Substitutions in a minibinder against a serine/threonine kinase

The target is a serine/threonine kinase, possibly a single domain of it, with this sequence: MTTLKRIGKGAFTTAYLNEATQRVTLHSCDPYKEAMAWGWFPESPLFPAVEYVELGVYEMDYMPATRGLKSALQPDQWDLYQSLRAAANEWRANMARNNWRHSDSFSLLHTALSESAAFGLFPEAVQTIKEAVDACANFGSDVGFEISPRNVRANSAGQLVLMDVFFSLNKLIEVRK

The starting design is a minibinder of 63 residues: HYSPEMKPLADELVELSQKIKAILKEIEAGEEPDPELEAEVNALKGKLVKVYMELMDVADREA

All structures and outcomes here are computed rather than measured, with each effect judged at the interface of a predicted complex.

Round 1 makes the substitution Val49→Phe in the binder's second helix, and predicted affinity falls. A small branched side chain becomes a large aromatic ring, which needs much more room. Neither the starting design nor this variant can be placed on the target with confidence, so no particular contact can be blamed.

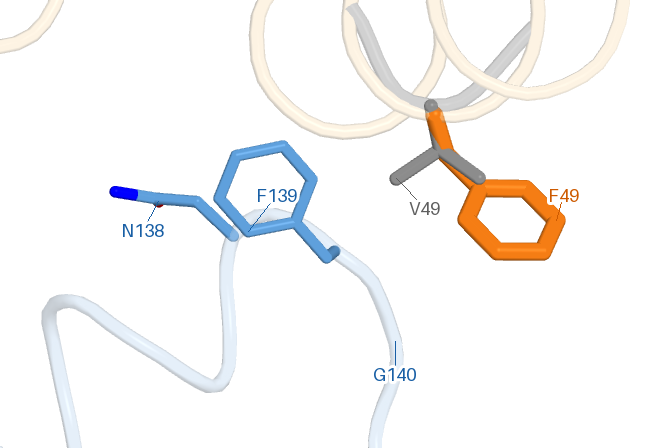
Val49→Phe is shown with target Asn138, Phe139 and Gly140, the old binder laid onto the new pose, with the old side chain in gray, the new one in orange and target residues in blue. Only one of the repeated predictions is pictured each time, with dashes for its possible hydrogen bonds; the discussion ignores those that don't recur across predictions.

Round 2 tries Tyr52→Asp, one turn further along the same helix, and the result is inferior to the starting design by the score. A broad aromatic surface gives way to a short, negatively charged group that is also poorly suited to helices. Either change could matter, but the binding position is uncertain before and after.

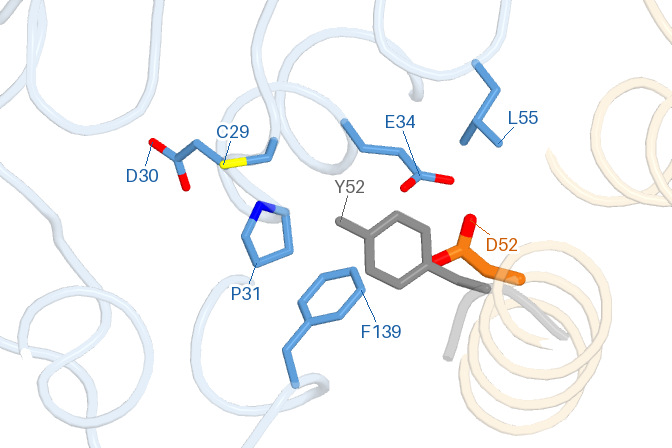
Binder Tyr52→Asp is shown with target Pro31, Glu34, Leu55 and Phe139.

In round 3, Leu24→Ala in the binder's first helix is predicted to be neutral. Alanine removes most of the hydrophobic side chain while remaining a good helix former. With no dependable model of either complex, the result says little about what leucine might contribute to a well-defined interface, and the substitution is not kept.

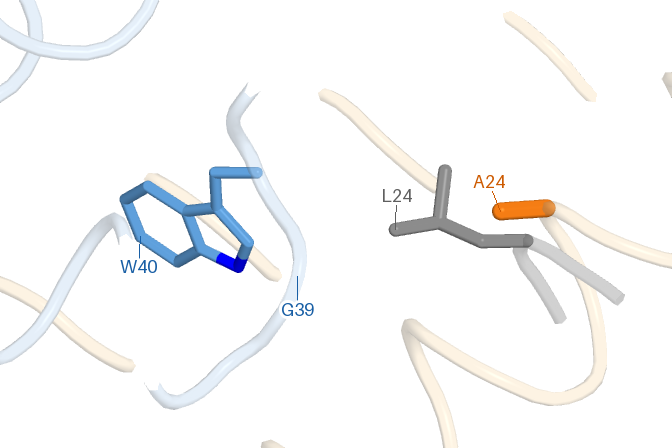
Binder Leu24→Ala appears beside target Gly39 and Trp40.

Round 4 returns to the second helix with Val49→Leu, and computed binding goes down. The pose is still unresolved. Since leucine and phenylalanine are both hydrophobic and both larger than valine, one cautious reading is that binder position 49 has little use for extra bulk.

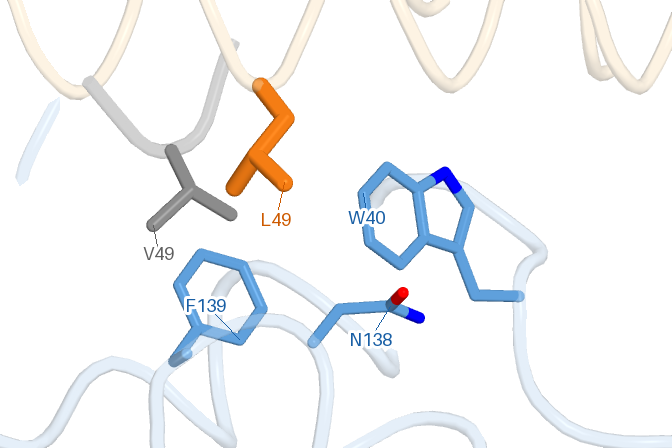
Binder Val49→Leu is drawn with target Trp40, Asn138 and Phe139.

Round 5 tests Tyr52→Gln in the binder, which is expected to hurt. Glutamine is uncharged and comfortable in a helix, so the charge and helix preference of aspartate cannot account for both losses here. The missing ring is the common factor, although there are no reliable contacts to confirm that inference.

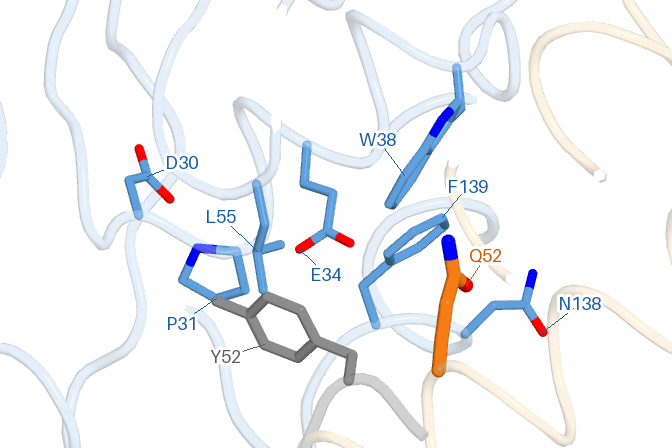
Binder Tyr52→Gln is shown among target residues including Pro31, Glu34, Trp38 and Phe139.

With Leu24→Glu in round 6, predicted affinity falls. Alanine is tolerated at this binder position, which suggests that adding a negative charge costs more than giving up leucine's bulk. The complex remains too uncertain to show what the carboxylate would face.

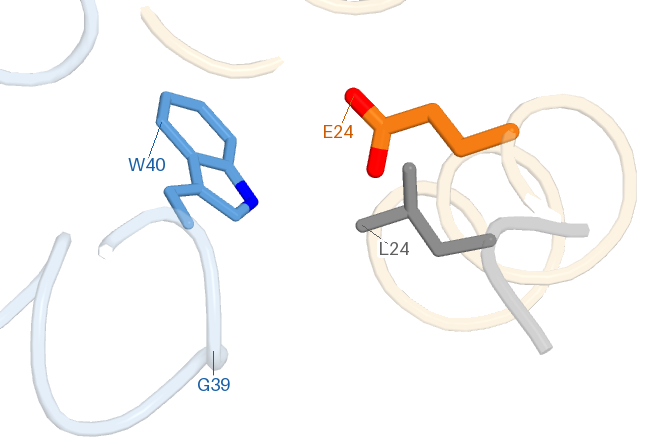
Binder Leu24→Glu appears with target Gly39 and Trp40.

Round 7 introduces Tyr2→Asp in the loop at the binder's N terminus and is predicted to be deleterious. The exchange removes an aromatic ring and adds an acid to an already acidic binder. Neither version settles into a trustworthy pose, so the cause stays open.

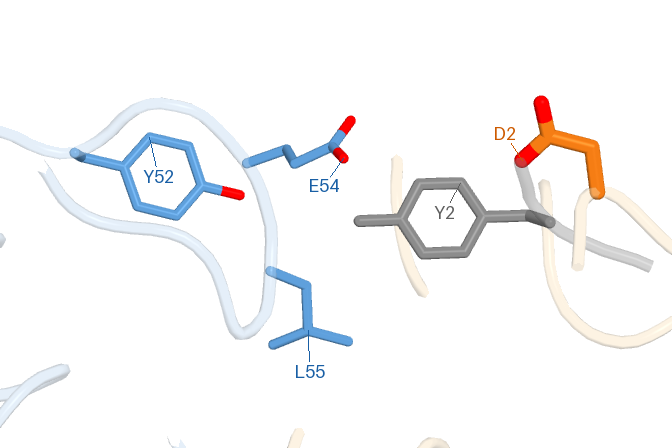
Binder Tyr2→Asp is drawn with target Tyr52, Glu54 and Leu55.

In round 8 the binder carries Tyr52→Val, and computed binding goes down, again without a reliable placement. Acidic, neutral polar and small hydrophobic replacements have now all done worse than tyrosine. Hydrophobic character alone appears insufficient, and the size or flat shape of the ring probably matters.

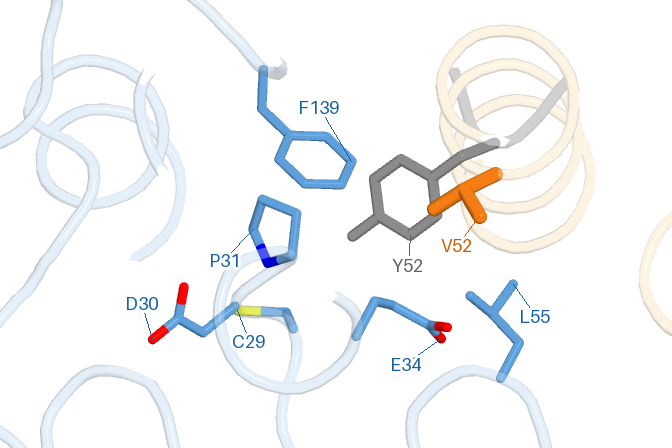
Binder Tyr52→Val is shown with target Cys29, Pro31, Glu34, Leu55 and Phe139.

Round 9 makes Leu13→Phe in the binder's first helix, giving a variant that is inferior by the score. A rigid ring could disturb packing within the binder or against the target, and the uncertain models cannot distinguish the two. The starting design remains the best design so far.

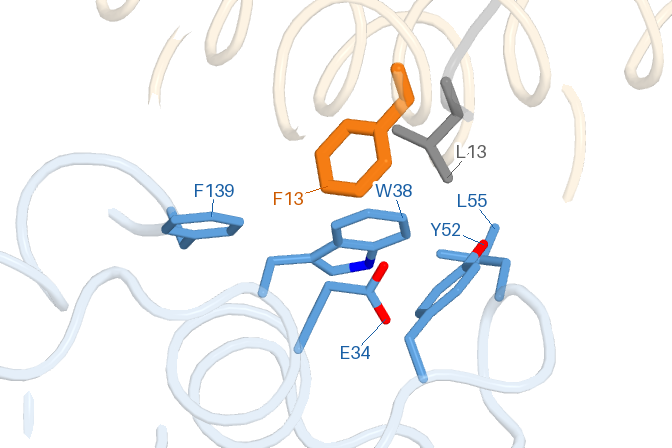
Binder Leu13→Phe appears with target Glu34, Trp38, Tyr52, Leu55 and Phe139.

Round 10 puts Leu48→Tyr into the binder's second helix, and predicted affinity rises sharply. Whereas the leucine version has no well-defined position on the target, this one docks with confidence. Binder Tyr48 forms a hydrogen bond to target Glu34 and rests against target Trp40 and Phe139. Tyrosine seems suited to this mixed site because it meets two needs at once, offering a ring to the aromatic residues and a hydroxyl to the carboxylate beside them. The substitution is carried forward in the best design so far.

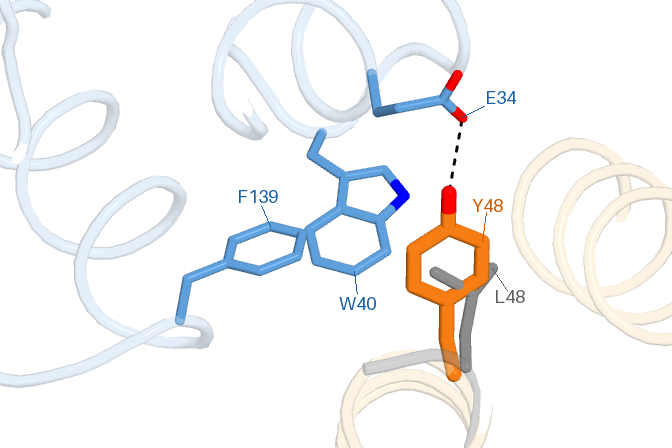
Binder Leu48→Tyr is shown with target Glu34, Trp40 and Phe139.

Round 11 adds Gly46→Gln to that design, and computed binding is essentially unchanged. Glutamine generally supports a helix better than glycine does, but neither residue keeps up any contact with the target from this spot in the second helix. Any benefit to the fold does not register at the interface, and glycine stays.

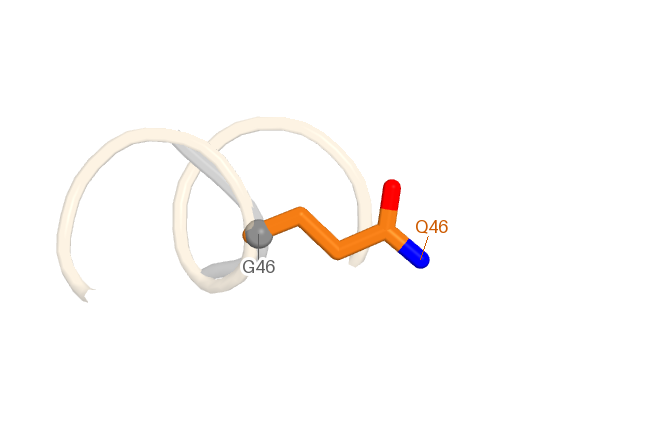
Binder Gly46→Gln is shown with no target residue close enough to draw.

Round 12 tries Leu55→Arg in the binder's second helix and is predicted to be neutral. The original leucine lies against the target's own Leu55. Arginine gives up that hydrophobic contact and forms a salt bridge with target Glu174, while also coming close to the like charge of target Lys171.

The binder shifts as well. Its Ser17 leaves target Trp38 and hydrogen-bonds to target Tyr52, its Lys21 takes over from its Val14 in packing against that tyrosine, and its Ile20 meets target Trp38. The gains and losses plausibly cancel, which illustrates why a new salt bridge has to be weighed against everything it displaces. Leucine is retained.

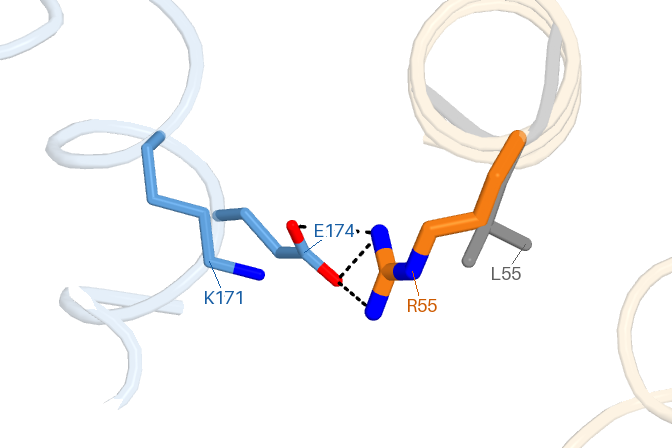
Binder Leu55→Arg is shown with target Lys171 and Glu174, the old binder laid onto the new pose.

In round 13, Ser17→Ile in the binder's first helix makes predicted affinity fall steeply. In the best design so far, the serine sits against target Trp38 and hydrogen-bonds to it. With isoleucine, the complex no longer has a dependable pose. The substitution both removes a hydroxyl and adds a bulky branched group, and crowding where the helix passes close to the tryptophan is a likely explanation.

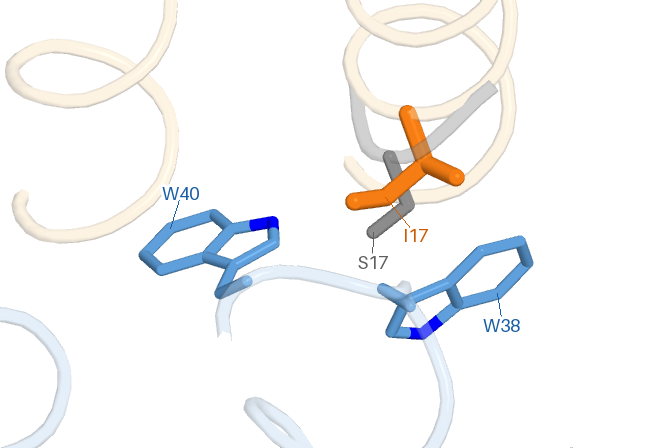
Binder Ser17→Ile appears with target Trp38 and Trp40.

Round 14 changes the binder's first residue, His1→Phe, and is expected to hurt. Histidine only grazes target Glu54, and phenylalanine finds no lasting partner. Further along the chain, binder Gln18 loses its contact with target Trp38. A nonpolar ring has little to offer an acidic neighbor, but these small changes only partly explain the outcome.

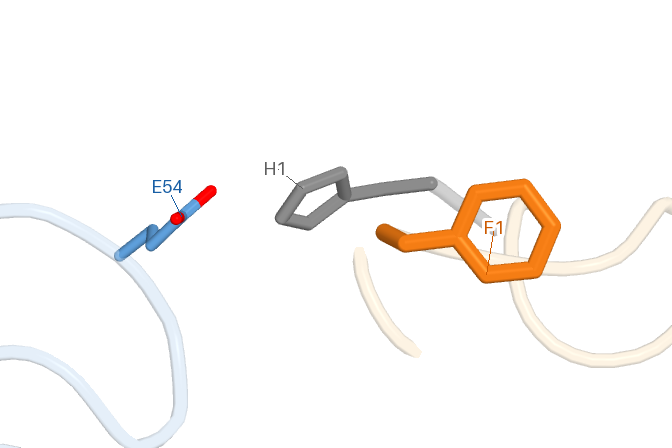
Binder His1→Phe is drawn with target Glu54.

Round 15 tests Tyr48→Lys in the binder, and computed binding goes down by a wide margin. The tyrosine's hydrogen bond to target Glu34 and its packing with target Trp40 and Phe139 give way to an uncertain placement. Lysine could in principle pair with the glutamate, but it has no ring to lay against the aromatic residues. Taken with the original leucine, this suggests that neither a positive charge nor aliphatic bulk replaces the combination of ring and hydroxyl.

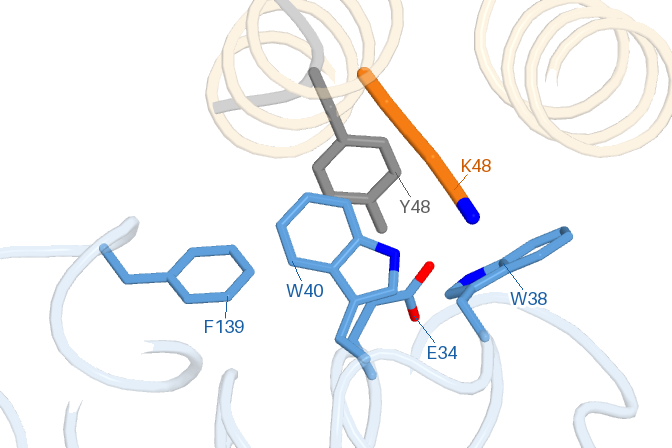
Binder Tyr48→Lys is shown with target Glu34, Trp38, Trp40 and Phe139.

In round 16, binder Tyr52→Ile is predicted to be strongly deleterious. The tyrosine spans a hydrophobic patch formed by target Pro31, Leu55 and Phe139, and the isoleucine variant cannot be docked reliably. A shorter, branched side chain probably cannot cover the same surface. That reading also fits the losses with aspartate, glutamine and valine in the starting design.

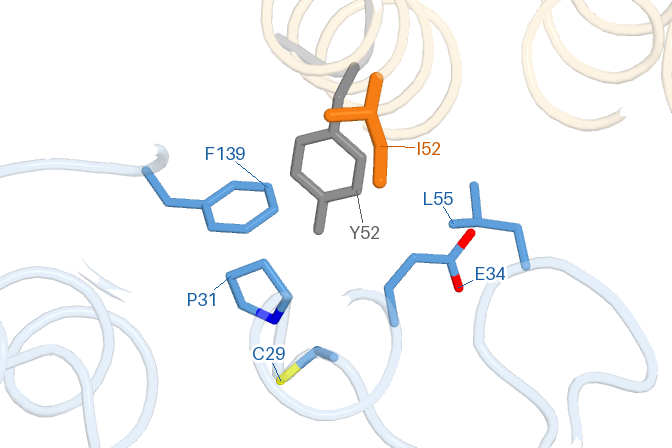
Binder Tyr52→Ile appears with target Cys29, Pro31, Glu34, Leu55 and Phe139.

Round 17 makes Val58→Lys near the end of the binder's second helix, and predicted affinity holds about level. Neither side chain engages the target consistently, which probably explains why such different chemistry is tolerated. Binder Met56 picks up a contact with target Leu55, with no evident net benefit. The best design so far still differs from the start only by Leu48→Tyr.

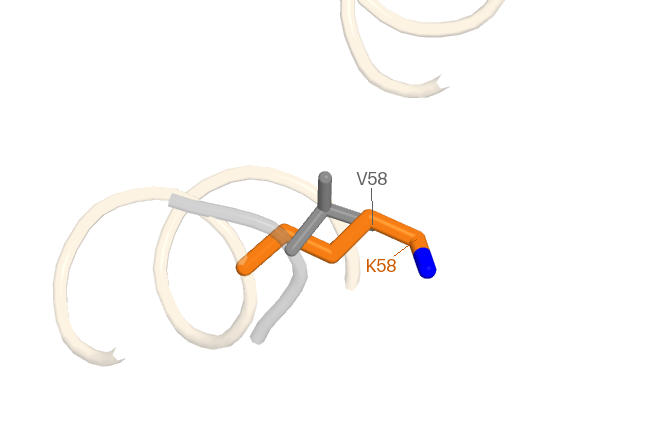
Binder Val58→Lys is shown with no target residue within drawing distance.

Round 18 introduces Glu28→Arg toward the end of the binder's first helix, and the variant is far superior by the score. Glutamate has no stable partner on the target, whereas arginine hydrogen-bonds to the backbone of target Gly39 and Phe41, on either side of Trp40 in a loop. Its long side chain ends in hydrogen-bond donors that suit exposed backbone carbonyls, which a carboxylate cannot satisfy. This probably anchors the end of the helix to the loop. The hydrogen bond from binder Ser17 to target Trp38 disappears, apparently an affordable loss. Arg28 joins Tyr48 in the best design so far.

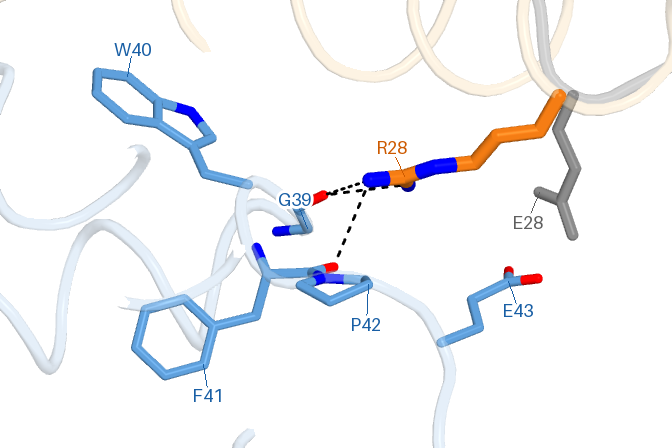
Binder Glu28→Arg is drawn with target Gly39, Trp40, Phe41, Pro42 and Glu43.

Round 19 applies Ser17→Gly to that design, and computed binding goes up. Serine presses against target Trp38, while glycine only brushes it. The new contacts form on the binder's other helix, where Tyr48 now packs against and hydrogen-bonds to target Trp38 while letting go of target Phe139, and binder Val49 reaches target Trp40.

Glycine usually costs some helix stability, but here removing the side chain seems to make room for the target's tryptophans to fit more closely against the binder. A need for space would account for the whole order at this position, with glycine ahead of serine and isoleucine far behind it, although the two replacements are tested in different backgrounds. The substitution is kept.

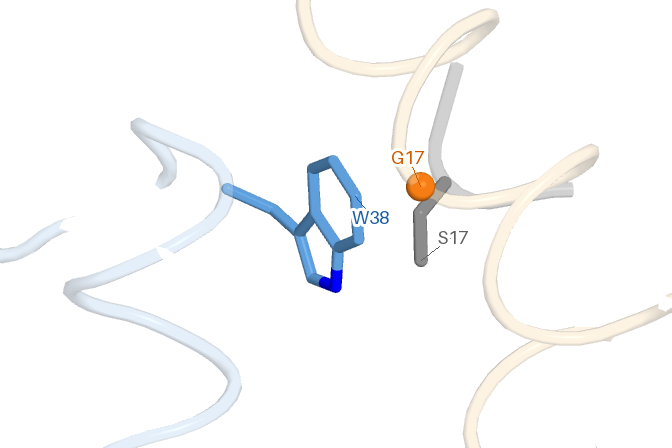
Binder Ser17→Gly is shown with target Trp38.

The best design overall combines Ser17→Gly, Glu28→Arg and Leu48→Tyr. It has a confidently modelled interface and a predicted affinity far above that of the start.

Its sequence is: HYSPEMKPLADELVELGQKIKAILKEIRAGEEPDPELEAEVNALKGKYVKVYMELMDVADREA

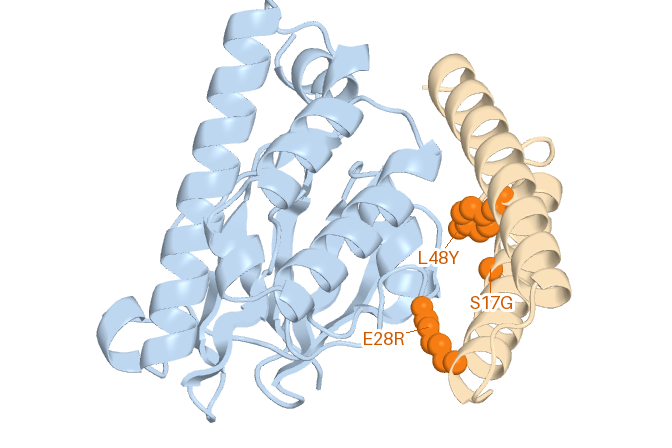
The whole final complex is shown with the target in pale blue, the binder in pale orange and the side chains that differ from the start as orange spheres.

For this target, the predictions favor a binder that fits around the aromatic surface of Trp38, Trp40 and Phe139 while satisfying the polar groups beside it. Tyrosines on the binder's second helix are central. Position 48 does best with a ring and a hydroxyl, which pack against the target's tryptophans and hydrogen-bond to its Glu34 and Trp38. Position 52 does best with a broad ring across target Pro31, Glu34, Leu55 and Phe139. On the binder's first helix, the predictions favor the smallest possible residue at position 17 and arginine at position 28, where it reaches the backbone of target Gly39 and Phe41 and lies against target Glu43.

Supporting contacts surround these positions. Binder Val49 fits among target Trp40, Asn138 and Phe139, and binder Tyr2 hydrogen-bonds to target Glu54 and the backbone of target Leu55. Binder Ile20, Leu24 and Lys45 flank target Trp40, binder Gln18 and Lys21 meet target Trp38, and binder Leu55 and Met56 cover target Leu55. Several of these are never varied, so their preferences remain open.

The predictions argue most strongly against bulk at binder position 17 and against trading the tyrosine at 48 or 52 for a nonaromatic residue. More tentatively, because the poses are uncertain, they disfavor larger side chains at 49, acids at 2 and 24, and phenylalanine at 13. Phenylalanine at position 1 is also expected to hurt, while the substitutions tried at 46 and 58, which lie off the contact surface, offer no predicted gain.